The target was a bacterial acylphosphatase.

Target sequence: MPCLHVIVHGRVQGVGFRYFARHEARQRRLTGWVRNRPDGTVEAAARGSAPDLEHWIAALRSGPPAARVDRIERDEREIAGADDEFAIVD

Starting design, a 90-residue minibinder: MTRRARAQRLLARLLREPIRRLGRLVAGSPRLRRKVAMDVADLVHFNLGRIMAAAPSLGSDEELDAFVRRHAREFTRELTIAAERELAAQ

Structure prediction before any mutation:
Amino acid sequence: MPCLHVIVHGRVQGVGFRYFARHEARQRRLTGWVRNRPDGTVEAAARGSAPDLEHWIAALRSGPPAARVDRIERDEREIAGADDEFAIVD
Amino acid sequence: MTRRARAQRLLARLLREPIRRLGRLVAGSPRLRRKVAMDVADLVHFNLGRIMAAAPSLGSDEELDAFVRRHAREFTRELTIAAERELAAQ
């Protein structure tokens, strides 16, 4: 199954984004992780079916109510930890 | 008072003491204090979002309050585990 790496830009830290991303990923049985970056972005890796990944990305684009998502960078690549149960990491 | 305001006030009240305890637990690490503050903000927004998504199906203020109390307990447990894991890694 494909593995995506994403970087989410906007007002996305301190607004529930990591927990939102984990919740949406687990609902779709995606594996992977999400974390805050020091530059104010949110970084994630996720593996699952292409349709589930697209639905997950669409959810991230909307974000939780307090977030403003300005841009999502994405590319397909293998990333360490992407096969683990979806978790918030450091 | 709106149902959102009711839920938000109750959540804030239930989380006040747990958040104070977490602040004391991490008081010796400025970096961990900042991380915990960010995690608290994230979890508050996420849990309020989930509570408000469920609110239309909760027919009474008592049902809403019970749902809020359950989420506050889950919130506290998750945050305590995360903080203890970070302290152990220090």
């Amino acid at each position: 199954m494909p593995c995506l790496h994403v970087i989410v830009h906007g007002r996305v830290q301190g607004v529930g984004f990591r927990y939102f991303a984990r919740h949406e990923a687990r609902q779709r049985r995606l594996t992977g992780w999400v974390r805050n970056r020091p530059d104010g972005t949110v970084e994630a890796a996720a593996r699952g079916s292409a349709p589930d990944l697209e639905h997950w990305i669409a959810a991230l684009r909307s974000g939780p109510p307090a977030a403003r998502v300005d841009r999502i960078e994405r590319d397909e690549r293998e990333i360490a930890g992407a096969d683990d149960e979806f978790a918030i990491v450091d | 008072m709106t149902r959102r305001a009711r839920a938000q006030r109750l959540l804030a009240r239930l989380l006040r003491e747990p958040i104070r305890r977490l602040g004391r637990l991490v008081a010796g690490s400025p970096r961990l204090r900042r991380k915990v503050a960010m995690d608290v903000a994230d979890l508050v927004h996420f849990n309020l979002g989930r509570i408000m998504a469920a609110a239309p199906s909760l027919g009474s203020d008592e049902e809403l309050d019970a749902f809020v109390r359950r989420h506050a307990r889950e919130f506290t447990r998750e945050l305590t585990i995360a903080a203890e894991r970070e302290l152990a890694a220090q």

Nothing here was measured experimentally; the structures and the effects on binding are all computational predictions.

Trial 1 made two mutations in helix 2 of the binder, A41T and D42Q, which together were predicted to weaken binding greatly. In the starting design, A41 rested against target G14. D42 hydrogen-bonded to the backbone of the target loop G14, V15 and G16, touched target Y19, and formed a salt bridge with target R18. The variant could not be placed reliably on the target. Glutamine lacks aspartate's charge and threonine may have crowded the loop, but their effects could not be separated. The starting design remained the template, the best design so far and the base for the next trial.

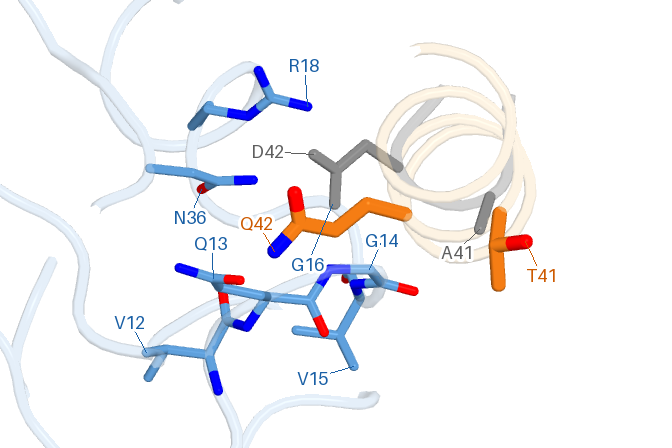
A41T and D42Q laid onto the template's pose near target V12 to G16, R18 and N36, with old side chains in gray, new ones in orange and target residues in blue. Only one of the repeated predictions is pictured each time, with dashes for its possible hydrogen bonds; the text goes by what most predictions agree on, which may be fewer bonds.

Trial 2, F46G in helix 2, was predicted to diminish binding sharply. The phenylalanine ring had lain against Y19, F20 and H23, an aromatic patch on a target helix. With glycine, no dependable model of the complex emerged. Removing the side chain probably left that patch uncovered, and glycine's flexibility may also have loosened the binder helix.

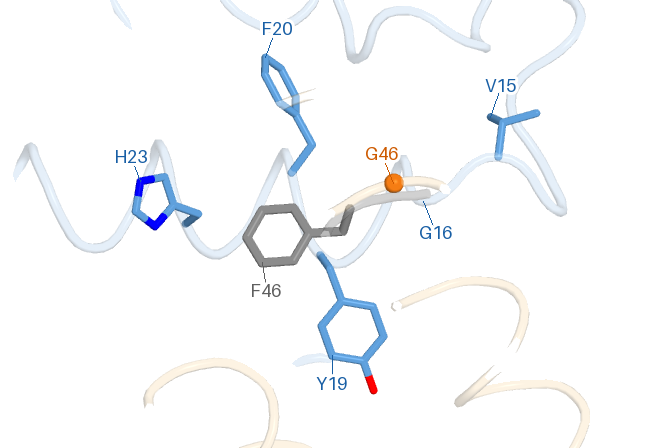
F46G beside target V15, G16, Y19, F20 and H23.

In trial 3, the helix 2 mutation L43K was predicted to weaken binding. L43 had made a nonpolar contact with target Y19, whereas the position of the lysine variant on the target was uncertain. A flexible side chain with a charged tip may cover a tyrosine ring less well than a compact, branched one. The template kept its leucine.

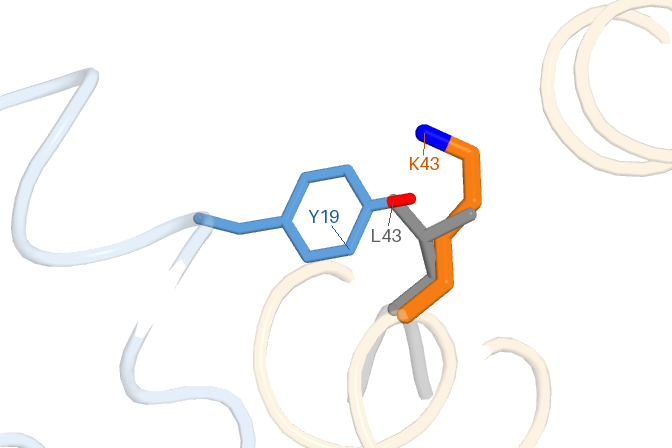
L43K next to target Y19.

Trial 4 combined F46I in helix 2 with E86L in helix 3, and the pair was predicted to diminish binding. The variant had no well-defined binding mode, so only the old contacts offered clues. E86L removed a negative charge close to target D90, which in principle should relieve repulsion. F46I replaced the ring lying on target Y19, F20 and H23 with a smaller aliphatic group. That made F46I the likelier cause, although it was not tested alone.

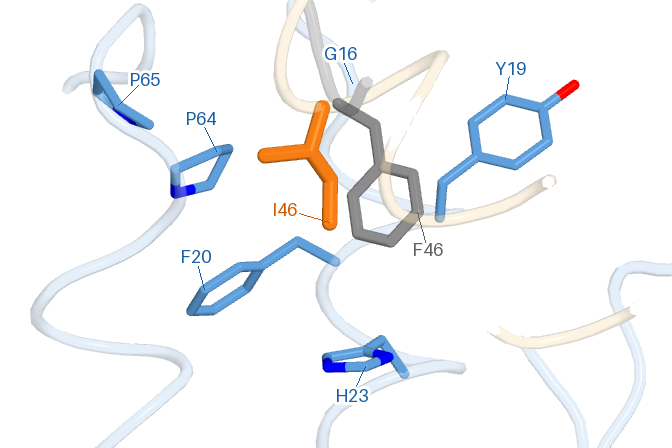
F46I among target G16, Y19, F20, H23, P64 and P65.

D42N, in trial 5, was predicted to weaken binding severely. Asparagine is almost the same size and shape as aspartate, yet the variant found no convincing position on the target. Its neutral amide cannot form the salt bridge with target R18, and is probably a poorer partner than a carboxylate for the backbone NH groups of target G14 to G16. This suggested that the charge at binder position 42 mattered.

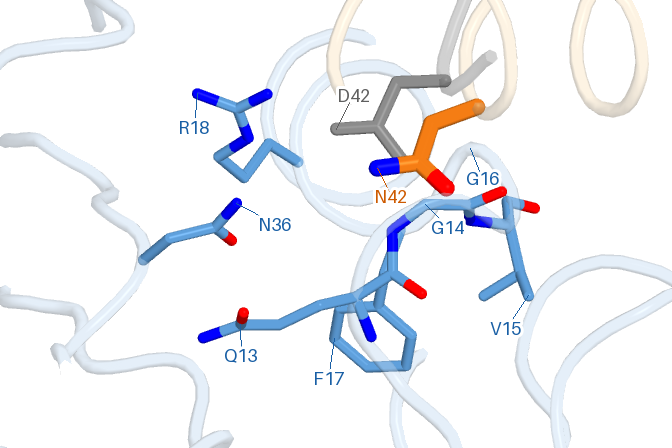
D42N laid onto the template's pose, with target Q13 to R18 and N36.

Trial 6 introduced A83V in helix 3 and was predicted to strengthen binding greatly. Neither alanine nor valine made a lasting contact with the target, so the contacts did not explain the gain. One possibility is that the larger nonpolar side chain improved packing within the binder and steadied its binding face. The A83V variant became the template.

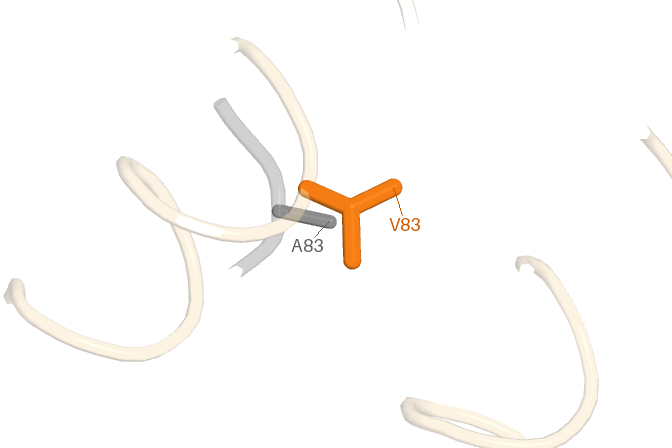
A83V, with no target residue close enough to be drawn.

Against this new template, L43Y in trial 7 was predicted to diminish binding markedly. Where leucine had sat against target Y19, tyrosine only grazed it. Two contacts appeared elsewhere, a salt bridge from binder K35 to target D90 and a hydrogen bond from binder H45 to the backbone of target G14, but they evidently did not compensate. The rigid ring may have been the wrong shape for the space that leucine filled.

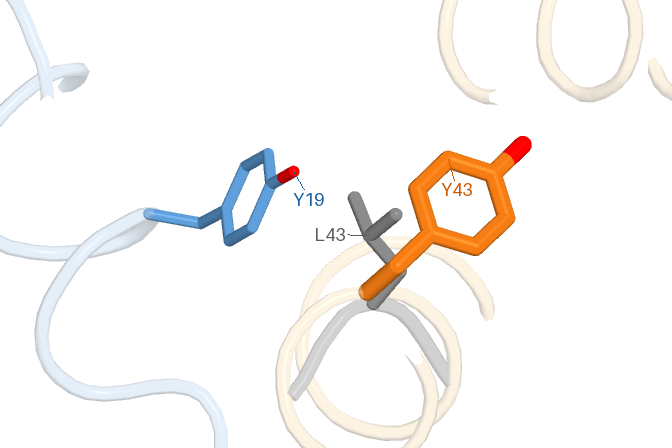
L43Y alongside target Y19.

Trial 8 tested E63A in helix 3, which was predicted to leave binding about the same. Position 63 had no persistent contact with the target as either glutamate or alanine, consistent with a charge that contributed little to the interface. The mutation was not carried forward.

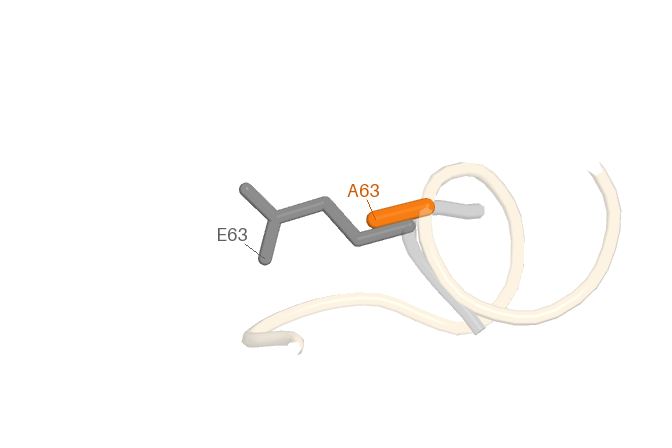
E63A, with no target residue near enough to appear.

With D42E, trial 9 was predicted to weaken binding drastically. Glutamate kept the negative charge and added just one methylene group, but the complex could no longer be modelled with confidence. Read together with D42N, this suggested that reach mattered as well as charge. Aspartate appeared to hold its carboxylate at the distance needed to meet both the target's G14 to G16 backbone and its R18 side chain.

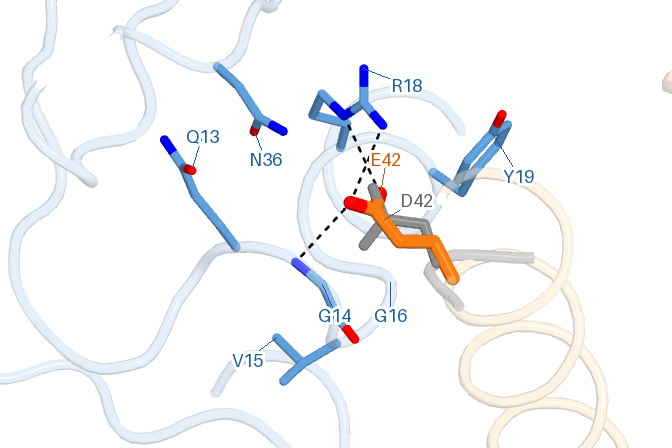
D42E near target Q13 to G16, R18, Y19 and N36.

Trial 10 brought together E78W and A89K, both in helix 3, and was predicted to diminish binding greatly. E78 had formed a salt bridge with target R22, while A89 had no regular partner on the target. No reliable bound arrangement was found for the variant. Trading the salt bridge for a bulky neutral ring was a plausible cause, though a contribution from A89K could not be excluded.

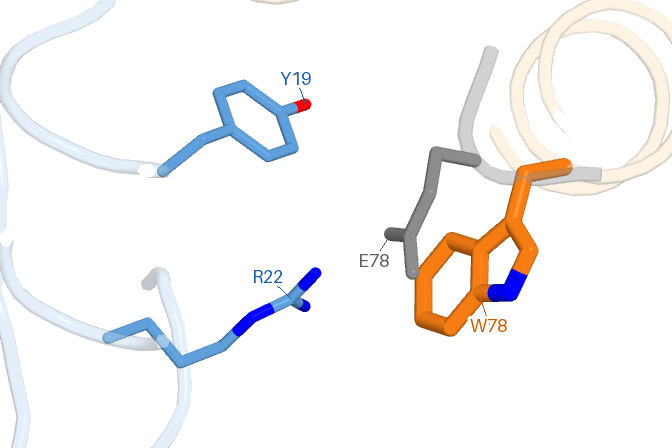
E78W with target Y19 and R22.

The helix 2 mutations of trial 11, D39W and H45Y, were predicted to weaken binding by a wide margin. D39 had supplied a second salt bridge to target R18, alongside that of D42, and H45 had nestled against target V15 and A66. The variant's placement was too uncertain to assign new contacts. Tryptophan removed a complementary charge and tyrosine may have been too large for the space by the target loops; either or both could have been responsible.

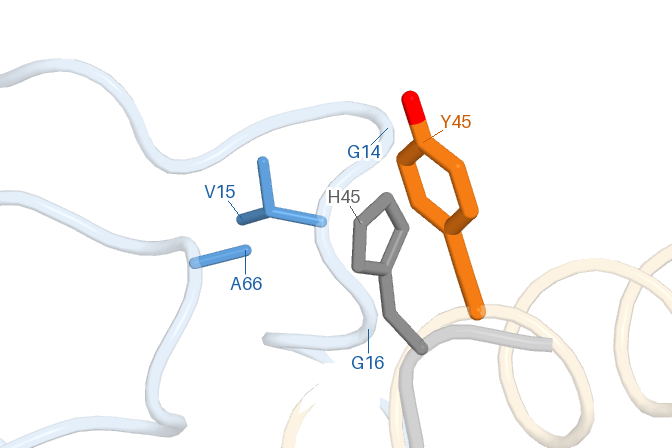
H45Y beside target G14, V15, G16 and A66.

In trial 12, L43A was predicted to diminish binding steeply. Alanine still touched target Y19, and binder K35 gained a packing contact with target D90, so the contacts alone did not account for the loss. A methyl group presumably buried much less of the ring than leucine had. With lysine, tyrosine and alanine all faring worse, position 43 seemed to favor a medium-sized aliphatic side chain.

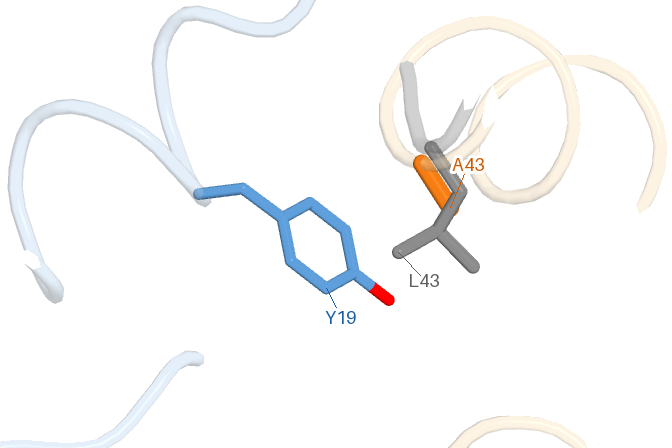
L43A and target Y19.

Trial 13, D42Y, was predicted to weaken binding greatly. The aspartate that engaged the target's loop backbone and R18 gave way to a large uncharged ring, and the variant lacked a credible docked position. Tyrosine offered neither the charge nor the short reach that the other substitutions at this position had pointed to.

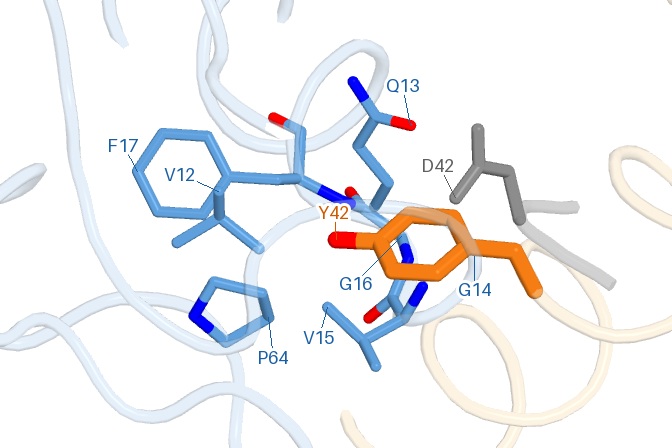
D42Y laid onto the template's pose, with target V12 to F17 and P64.

E78Y, the sole mutation in trial 14, was predicted to diminish binding severely. Glutamate had paired with target R22, and with tyrosine in its place the binding mode became unclear. Aromatic rings can stack against arginine, but here a ring was apparently no substitute for an opposite charge. The result also made it more plausible that E78W had contributed to the loss in trial 10.

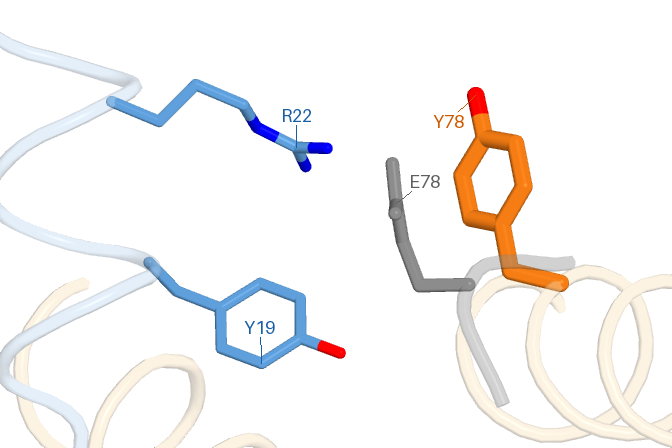
E78Y near target Y19 and R22.

Trial 15 reversed a charge in helix 3 with E86R, which was predicted to boost binding. Glutamate had sat close to the like-charged target D90, and arginine formed a salt bridge with that residue instead. The arginine also came near the positive target R18, but exchanging repulsion for attraction at D90 seemed to outweigh that cost. E86R joined A83V in the template.

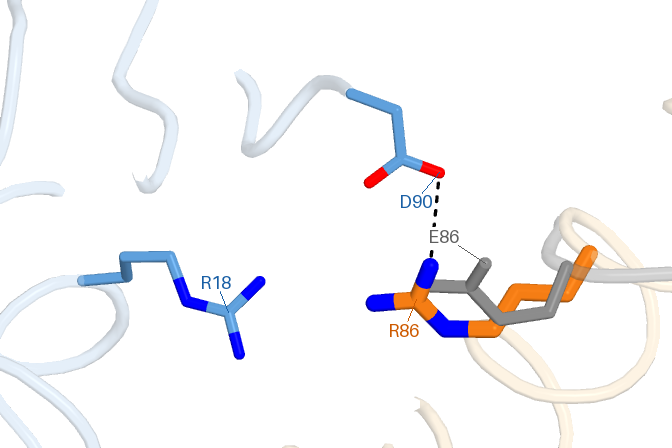
E86R with target R18 and D90.

Trial 16 applied E63A to the updated template, and predicted binding was essentially unchanged. As before, neither side chain at position 63 engaged the target consistently. A contact between binder R50 and target H23 disappeared from the model without an evident penalty, hinting that it was a minor one. E63 was retained.

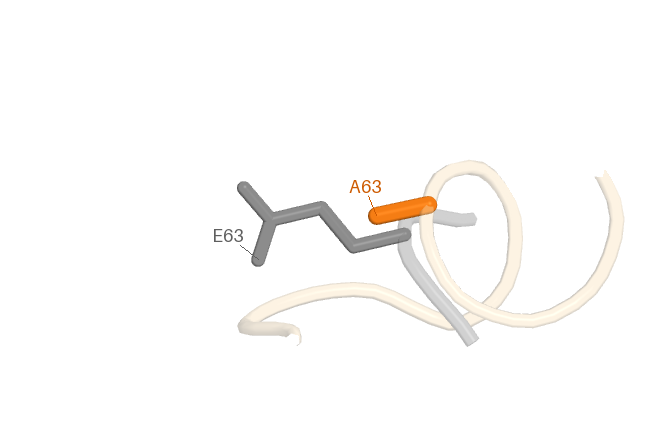
E63A in the updated template, with no target residue within drawing range.

In trial 17, F46L in helix 2 and R85E in helix 3 were together predicted to weaken binding sharply. In the template, F46 covered target Y19, F20 and H23, while R85 formed a salt bridge with target D90 and lay near target R18. The variant could not be positioned with any certainty. Leucine may have matched the aromatic patch poorly, and glutamate may have repelled D90, but the trial did not show how the loss was divided.

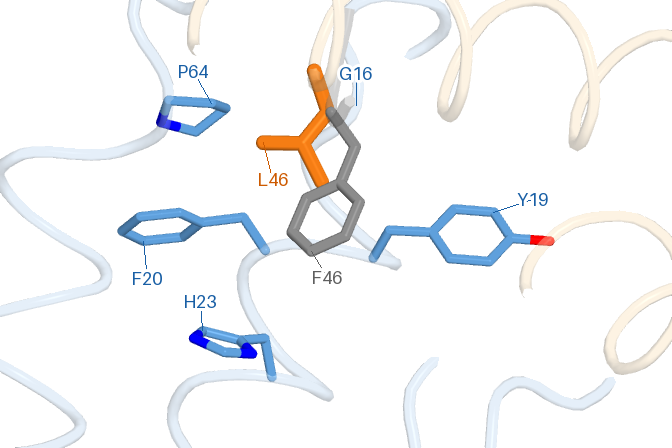
F46L among target G16, Y19, F20, H23 and P64.

Trial 18 paired G49A in helix 2 with F67E in helix 3, a combination predicted to strengthen binding. Glycine had made no stable contact, whereas the new alanine methyl group rested on target P65. Alanine also generally favors a helix more than glycine does. Position 67 had no sustained contact with the target before or after. The added packing offered a reasonable explanation, but neither mutation was tested alone, so the gain belonged to the pair. Both entered the template.

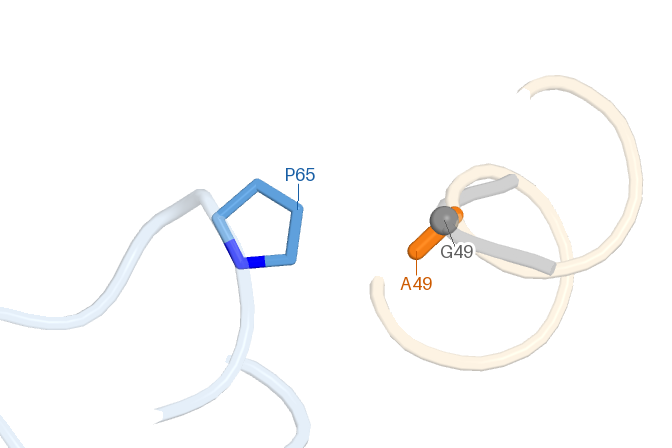
G49A next to target P65.

L48F in helix 2 and E84R in helix 3, the mutations of trial 19, were predicted to make little difference to binding. Neither position held a contact with the target in the template or in the variant, which may be why added bulk and a reversed charge were tolerated together. The template stayed as it was.

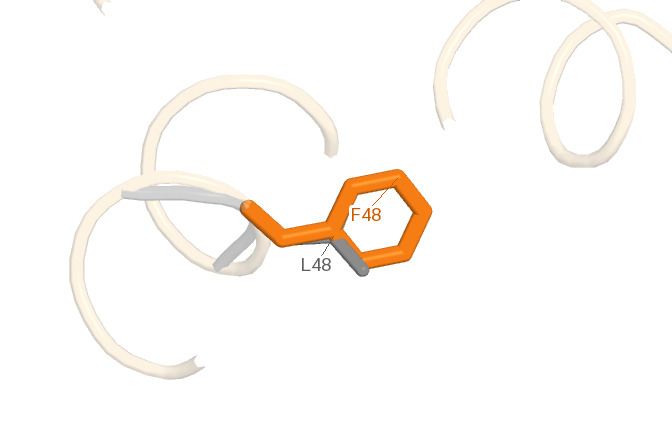
L48F, with no target residue close enough to be shown.

The best design overall was the variant from trial 18, carrying G49A, F67E, A83V and E86R. Together these mutations were predicted to strengthen binding greatly over the starting design, and the interface was modelled with confidence.

Final sequence: MTRRARAQRLLARLLREPIRRLGRLVAGSPRLRRKVAMDVADLVHFNLARIMAAAPSLGSDEELDAEVRRHAREFTRELTIAVERRLAAQ

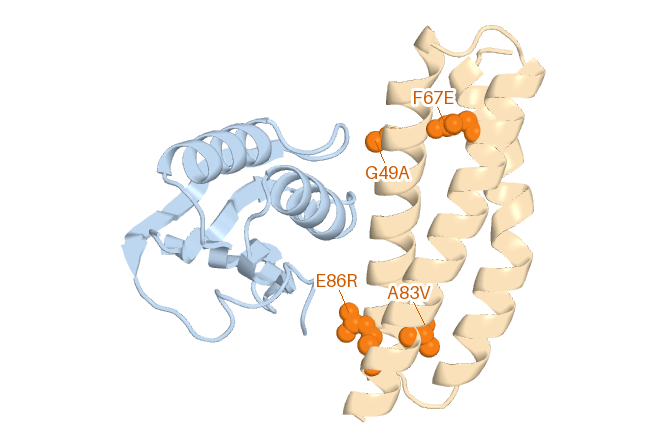
The whole final complex, with the target in pale blue, the binder in pale orange and the side chains that differ from the start as orange spheres.

For this target, the predictions favored a binder helix laid across the target's Q13 to G16 loop and the helix that follows it, anchored by an aspartate at binder position 42. That short, charged side chain met both the loop backbone and target R18, and asparagine, glutamate and tyrosine were each predicted to weaken binding greatly. Beside it, the predictions favored leucine at 43 against target Y19 and phenylalanine at 46 over target Y19, F20 and H23. The best model also placed binder M38 on target Q13, A41 on target G14, H45 on target V15 and A66, A49 on target P65, and R50 on target H23, though none of these positions was mutated alone.

Around that core, the predictions favored complementary charges: glutamate at binder position 78 for target R22 and arginine at 86 for target D90, with binder D39 and K35 adding salt bridges to target R18 and D90, respectively. Valine at 83 was strongly favored over alanine despite having no lasting target contact. The changes to avoid, by these predictions, were altering the charge or length of binder D42, stripping the ring from F46, making L43 small, charged or aromatic, replacing E78 with an aromatic residue, and leaving an acidic side chain facing target D90.